Student: The target is a VOC family protein from Frankiaceae.
Target sequence: MSPSIQPENFFQLGYVTRDLEGAIARFRDDHQVAEFRRIDTTEPGGPPGSQIALAYSRGVMVEIIEPVPGREGIYLDALRPDGGVSLHHLGYLVDDVASLDELAERFQAAGVGIPMRFSQRLGLSAIYADTRPGIGHFSEFVFRHDEGKELFAQLPHS
Starting nanobody, numbered sequentially: EVQLVESGGGLVQAGGSLGLSCSASGLTPNVLSLGWYRQAPGKQREFVARILNSGSTDYADTVKGRFTISRDNAKNTVYLQMNSLKPEDTAVYYCSSLDNYFREYWGQGTLVTVSS

Folding the sequences together gives this model.
């Protein structure tokens, strides 16, 4: 049984950069995304983190991730040396945590790695499937806990 | 400045019980949740339990029925009661908070070792 991406659950374009402020300006100036909510997950003592900017553009979430240098993890290969912006992943919502476990098992059985997963970070639980060989980018699957639904509700819209 | 300090870790035999506490200071902004995470050697940090400002609780499936999170707001302290401990529960346990600006704060961790 093949794992499946279900396009009706699509919610997010995920980008990476080494220059978050430059990326925000590019989306504002070139793509009419006027305002981003910034989130800093780089607190000392925590797991590897990033500076993150989030906004909706016509109903689609734009996420821009600036990982801490030396702790880039799965973002490393997509980062541009010139400080530009690269598409890293497409995000899809799931209905419960069990769906994340099932998807991870199905991807791994099909030879697709799950190099990152987390639970209850910013009110979200997620897996990242390394679908780059087949479709050129990672696929992220996200379940929103109550705080995650609050976060999504607070994001600016353009 | 937010500071989270865990205590209560130690060595315990399988089947035993252990209580952890986390003393929080500097939580002047409203906190959305307080929680416990753990990290075993060679593994990523994983969610264990959390308690929301509303009092609602949530647990990782691997600890449900064995672990209980609670909070004493007068002391700014969160607790994790761990019962029926297994060797698989061996890890460094971290206290964490999430504030209204969605900023995560972390303690330095306390080691729990469960021997067979």
């Amino acid at each position: 049984m093949s794992p499946s991406i279900q396009p009706e659950n699509f919610f997010q374009l995920g980008y990476v950069t080494r220059d978050l402020e430059g990326a925000i300006a590019r989306f504002r100036d070139d793509h009419q995304v006027a305002e981003f909510r910034r989130i800093d997950t780089t607190e000392p003592g925590g797991p590897p983190g990033s500076q993150i900017a989030l906004a909706y553009s016509r109903g689609v979430m734009v996420e821009i991730i600036e990982p801490v240098p030396g702790r880039e993890g799965i973002y490393l290969d997509a980062l541009r040396p010139d400080g530009g912006v690269s598409l890293h992943h497409l995000g899809y919502l799931v209905d419960d945590v069990a769906s994340l476990d099932e998807l991870a098992e199905r991807f791994q059985a099909a030879g697709v790695g799950i190099p990152m997963r987390f639970s209850q970070r910013l009110g979200l639980s997620a897996i990242y499937a390394d679908t780059r060989p087949g479709i050129g980018h990672f696929s992220e699957f996200v379940f929103r806990h109550d705080e995650g639904k609050e976060l999504f509700a607070q994001l600016p819209h353009s | 400045e937010v500071q989270l300090v865990e205590s209560g870790g130690g060595l315990v035999q399988a089947g035993g019980s252990l209580g952890l506490s986390c003393s929080a200071s500097g939580l002047t902004p409203n906190v959305l949740s307080l929680g416990w995470y753990r990290q075993a050697p060679g593994k990523q940090r994983e969610f264990v339990a959390r308690i929301l400002n509303s009092g609602s609780t949530d647990y990782a499936d691997t600890v449900k029925g064995r672990f209980t999170i609670s909070r004493d707001n007068a002391k700014n302290t969160v607790y994790l009661q761990m019962n029926s401990l297994k060797p698989e529960d061996t890890a460094v346990y971290y206290c964490s908070s999430l504030d209204n600006y969605f900023r995560e704060y972390w303690g330095q961790g306390t080691l729990v070792t469960v021997s067979s």

Tutor: All structures and outcomes here are computed predictions, and none comes from measuring affinity.

Student: After S33->I + F102->I, does the binder attach better than before?

Tutor: No, it is predicted to attach far less well. S33 in CDR1 grazes target E147, while F102 in CDR3 rests against E147, E150 and L151 on a target helix. The variant has no reliable placement. Losing the ring or crowding position 33 could each be responsible.

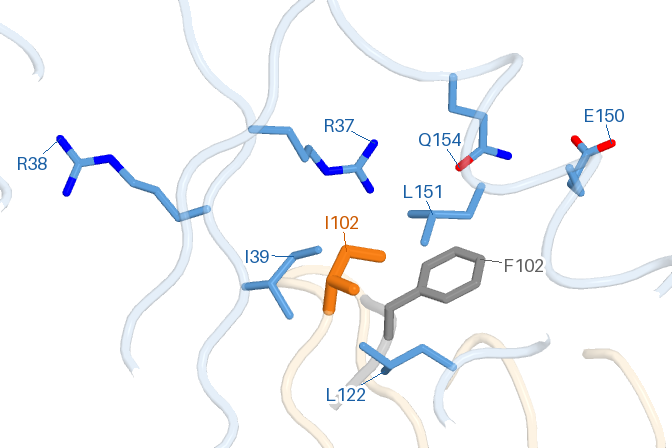
F102->I near target E147's helix neighbours E150 and L151, with the old side chain gray, the new one orange and target residues blue. These views use one predicted model apiece and draw its polar contacts as dashes; the discussion ignores those that don't recur across predictions.

Student: Is the E104->Q variant a stronger or weaker binder than the running best?

Tutor: Much weaker, by prediction. E104 in CDR3 forms a salt bridge with target R121 and lies against L122. Glutamine keeps the shape without the charge, and no dependable complex emerges, suggesting that the charge matters.

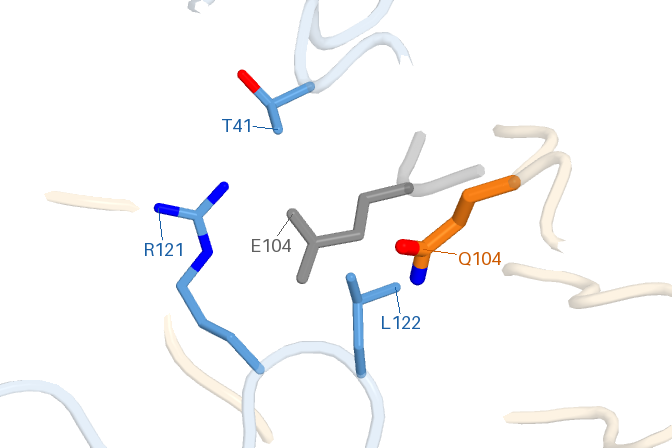
E104->Q beside target R121 and L122.

Student: Does N100->D + E104->L bind less or more avidly?

Tutor: Far less avidly in the model, with its position uncertain. N100 in CDR3 only brushes target R37. An aspartate might pair with that arginine, but leucine at 104 gives up the R121 salt bridge, the likelier cause.

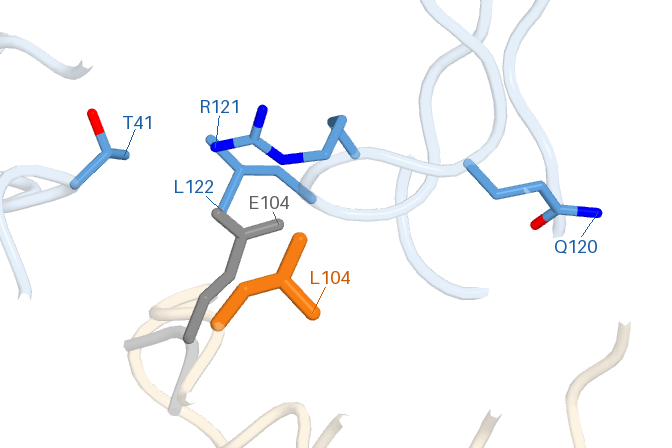
E104->L, overlaid on the earlier pose, near target R121 and L122.

Student: Does L32->D improve attachment?

Tutor: No, predicted attachment is far poorer, with no settled binding mode. L32 in CDR1 leans on target E147. Aspartate removes that nonpolar surface and puts one negative charge beside another, which probably repels.

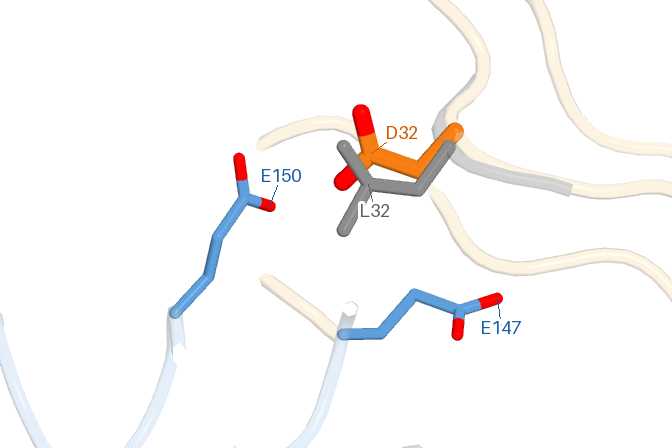
L32->D, overlaid on the earlier pose, near target E147 and E150.

Student: Is Y101->W + E104->D stronger or weaker?

Tutor: Much weaker, the prediction says, and it cannot be placed reliably. Y101 in CDR3 has only a glancing contact with target R37. Aspartate keeps the charge at 104 but may be too short to meet R121 well, though the bulky tryptophan could also be at fault.

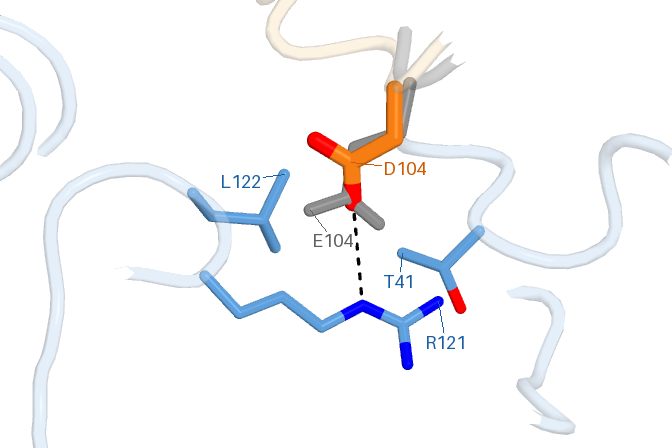
E104->D beside target R121 and L122.

Student: How avidly does E104->W bind, compared with the running best?

Tutor: Far less avidly, as modelled. Tryptophan can stack against arginine, but no convincing complex forms here. A large ring apparently cannot replace the charge pairing with target R121.

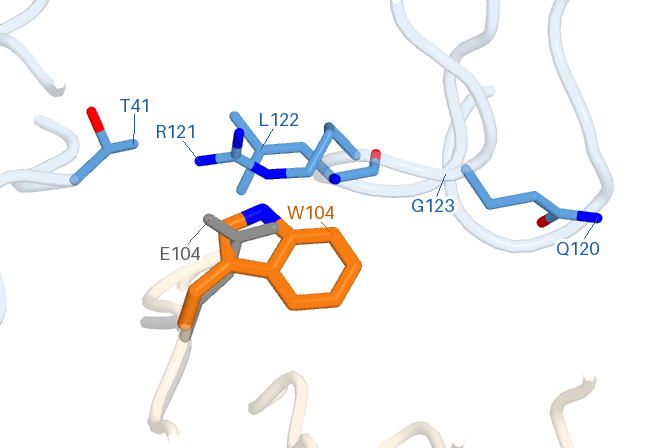
E104->W, overlaid on the earlier pose, among target Q120, R121 and L122.

Student: Does the binder attach better after E104->N?

Tutor: No, it is expected to attach much less well, and its placement is unresolved. Asparagine can form hydrogen bonds, but it has neither glutamate's charge nor its reach toward target R121.

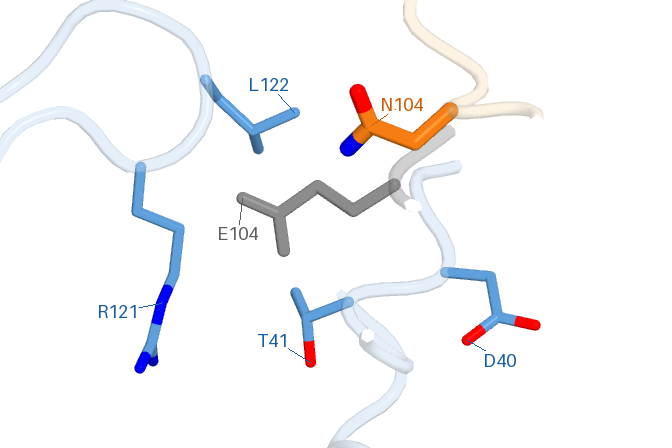
E104->N near target T41, R121 and L122.

Student: Is E104->P stronger or weaker?

Tutor: Far weaker in the prediction, without a trustworthy arrangement. Proline cannot make the salt bridge to target R121. It also restricts the backbone and removes its amide hydrogen, which may distort CDR3.

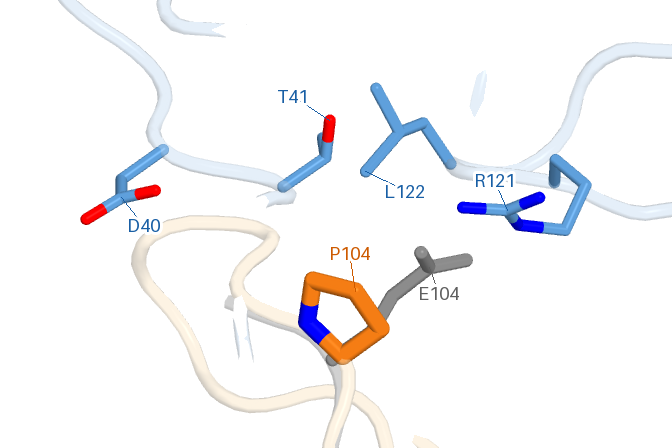
E104->P, overlaid on the earlier pose, near target R121 and L122.

Student: Does V31->I + F102->W bind less or more avidly?

Tutor: More avidly, by prediction, so it becomes the running best. Position 31 in CDR1 has no lasting target contact with either residue. W102 keeps phenylalanine's contacts with target E150 and L151, leaves E147, and adds R37, L122 and Q154. The larger ring plausibly spans the space between the helix and the L122 loop, although an indirect contribution from I31 cannot be excluded.

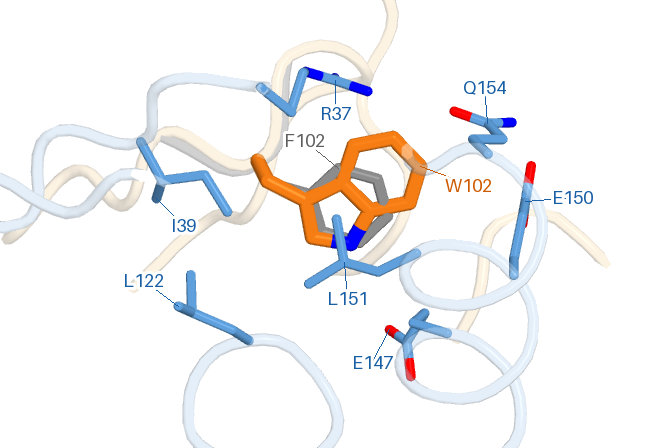
F102->W among target R37, L122, E150, L151 and Q154.

Student: With those substitutions carried forward, does L98->V + W102->N improve attachment?

Tutor: No, modelled attachment is far worse, with no clear docking position. L98 in CDR3 touches target L122 and E147, and W102 covers L122 and L151. Both replacements are smaller and asparagine is polar, so those target leucines probably lose their cover. The two effects cannot be separated.

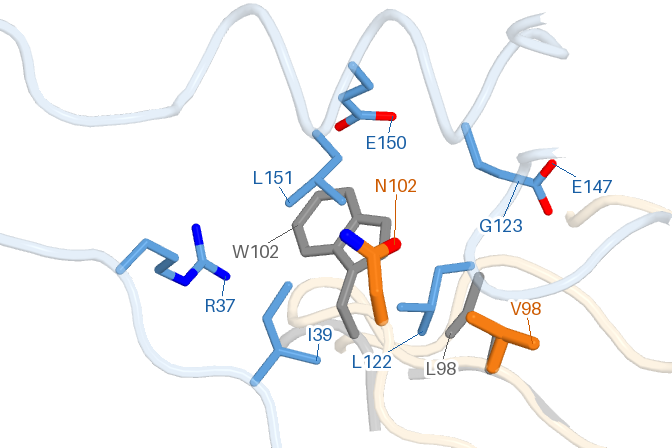
L98->V + W102->N, overlaid on the earlier pose, near target L122, E147 and L151.

Student: Is L32->V + S33->T stronger or weaker than the running best?

Tutor: Predicted to be much weaker, with no secure placement. In the running best, L32 skims target E147 and S33 hydrogen-bonds to it. Threonine keeps a hydroxyl, but both new residues branch close to the backbone, which might disturb the fit around E147.

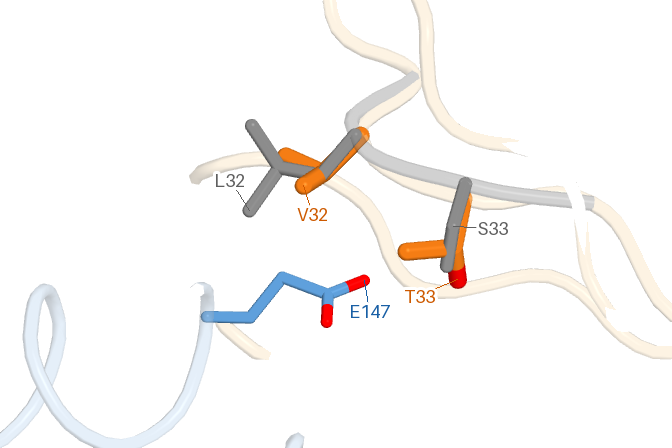
L32->V + S33->T, overlaid on the earlier pose, beside target E147.

Student: Does L52->F bind less or more avidly?

Tutor: Far less avidly, as computed. L52 in CDR2 sits against target E147, and with phenylalanine the complex is no longer well defined. The rigid, larger ring may not fit beside this acidic part of the helix.

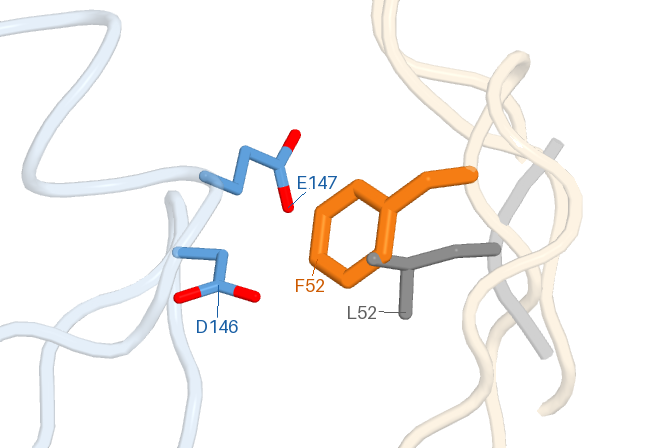
L52->F near target D146 and E147.

Student: After W102->R + E104->F, does the binder attach better?

Tutor: No, far less well in the model, which finds no credible arrangement. Arginine brings a charge to where W102 meets target L122 and L151. Phenylalanine removes the side chain that pairs with R121, at a position that also hydrogen-bonds to the L122 backbone. Either change could be enough.

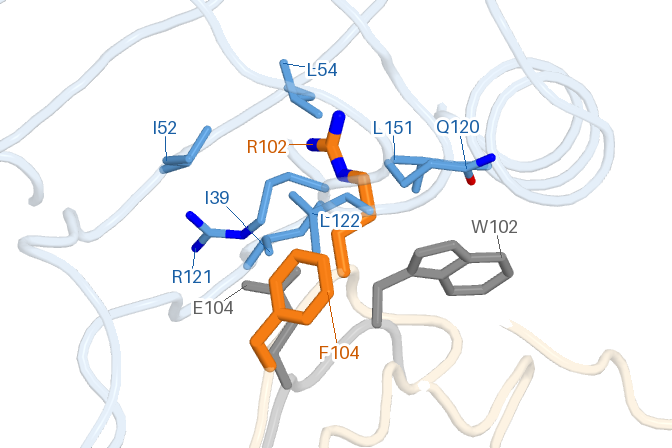
W102->R + E104->F, overlaid on the earlier pose, near target L54, R121, L122 and L151.

Student: Is D99->N a stronger or weaker binder?

Tutor: Much stronger, by prediction, and it is the new running best. D99 in CDR3 has no persistent target contact, and N99 only grazes target L151. The main changes occur elsewhere: binder L32 gains contact with L151, S33 settles against E147, and W102 trades E150 and Q154 for L54.

Student: How could such a peripheral residue matter?

Tutor: Its own contacts don't explain it. Removing a negative charge while keeping a small polar side chain may let CDR3 sit differently against the acidic helix, turning W102 toward more hydrophobic surroundings.

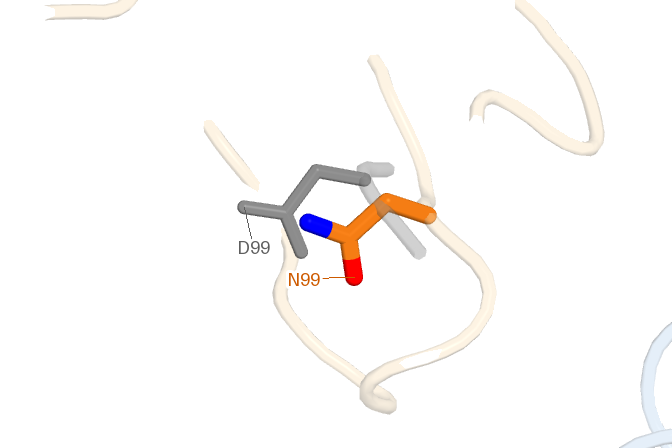
D99->N, with no target residue close enough to be drawn.

Student: Starting from that design, does N99->F bind less or more avidly?

Tutor: Far less avidly in the prediction, with the placement in doubt. Asparagine's light touch on target L151 seems too little to account for this. Phenylalanine is also neutral, so the position probably needs small size or polarity too, perhaps to shape the loop.

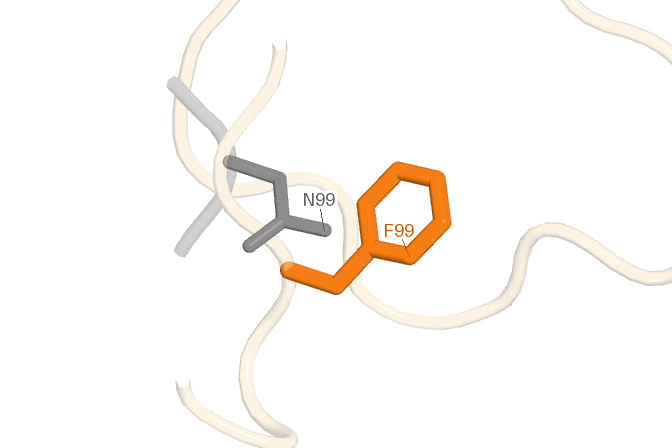
N99->F, with no target residue close enough to be drawn.

Student: Does E104->F alone improve attachment?

Tutor: No, predicted attachment falls sharply, and no dependable complex remains. E104 still pairs with target R121 and contacts L122 in the running best. Even with W102 and N99 present, a hydrophobic ring seems unable to stand in for that salt bridge.

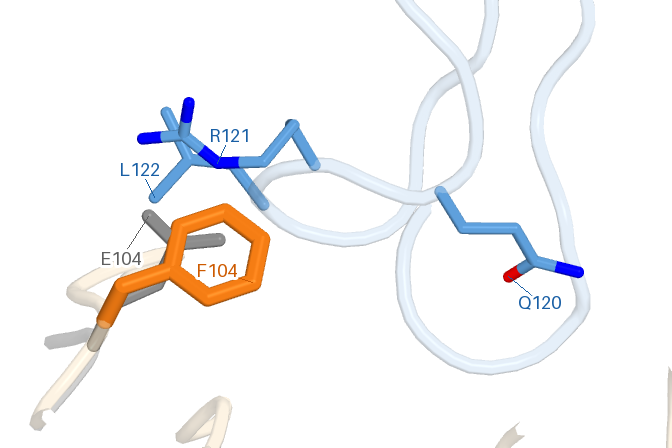
E104->F, overlaid on the earlier pose, near target Q120, R121 and L122.

Student: Is S33->T + D58->I stronger or weaker?

Tutor: Much weaker, as modelled. S33's hydrogen bond to target E147 and the one from D58 in CDR2 to target Q120 both dwindle to faint contacts. Binder L32 loses E147 and L151, and L98 loses E147. Binder R103 gains a salt bridge with target D40, apparently too little to offset the looser hold on the helix. Neither substitution can be singled out.

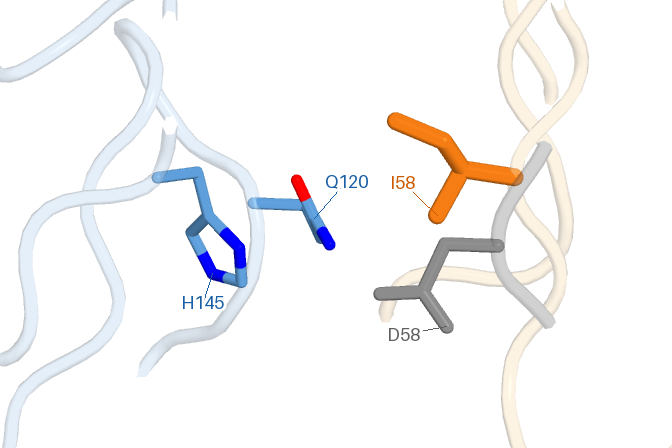
D58->I near target Q120 and H145.

Student: Does R103->Y + Y105->F bind less or more avidly?

Tutor: Far less avidly, by prediction. In CDR3, R103 forms a salt bridge with target E43, and Y105 rests against the same loop residue. Neither replacement keeps a steady target contact. Losing the positive charge is a plausible cause, but the missing hydroxyl at 105 may matter too.

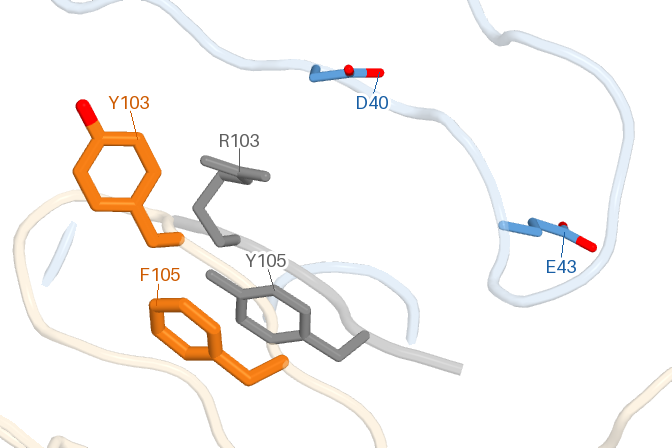
R103->Y + Y105->F near target D40 and E43.

Student: Which design is best overall?

Tutor: The one carrying V31->I + F102->W + D99->N. It is predicted to bind far better than the start, with a confidently modelled interface.
Final sequence: EVQLVESGGGLVQAGGSLGLSCSASGLTPNILSLGWYRQAPGKQREFVARILNSGSTDYADTVKGRFTISRDNAKNTVYLQMNSLKPEDTAVYYCSSLNNYWREYWGQGTLVTVSS

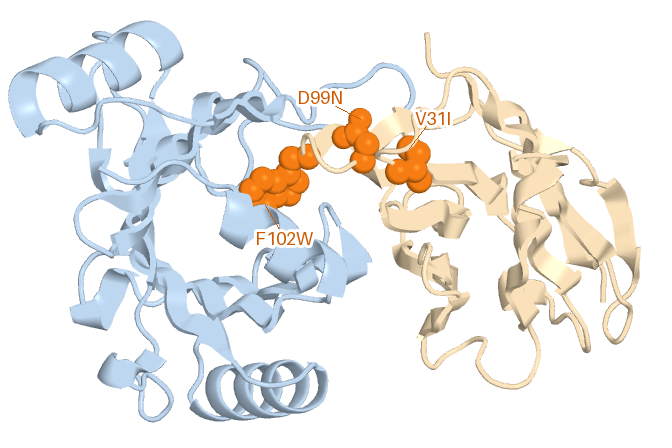
The final complex, with the target pale blue, the binder pale orange and the side chains that differ from the start as orange spheres.

Student: What does this target want from a binder?

Tutor: The predictions favor glutamate at binder position 104, paired with target R121. Every design replacing it fares far worse, even with glutamine as the only change. They also favor a large aromatic at 102: in the final model, W102 lies among target I39, L54, L122, L151, F152 and L155 and hydrogen-bonds to the L122 backbone. Position 99 does best with small, neutral, polar asparagine.

Around target E147, they favor leucines at binder positions 32, 52 and 98, a hydrogen bond from S33 and a salt bridge from R50. Binder D58 hydrogen-bonds to target Q120, while R103 and Y105 hold E43, though the evidence for 33, 58, 98, 103 and 105 comes from paired substitutions. Framework residues Y37, R45, F47 and W106 meet the target's S119 to R121 strand and G45 to P47 loop, but like R50 they are never varied.

The predictions argue against an acid at 32 or 99, phenylalanine at 52 or 99, and anything that gives up the salt bridge to target R121.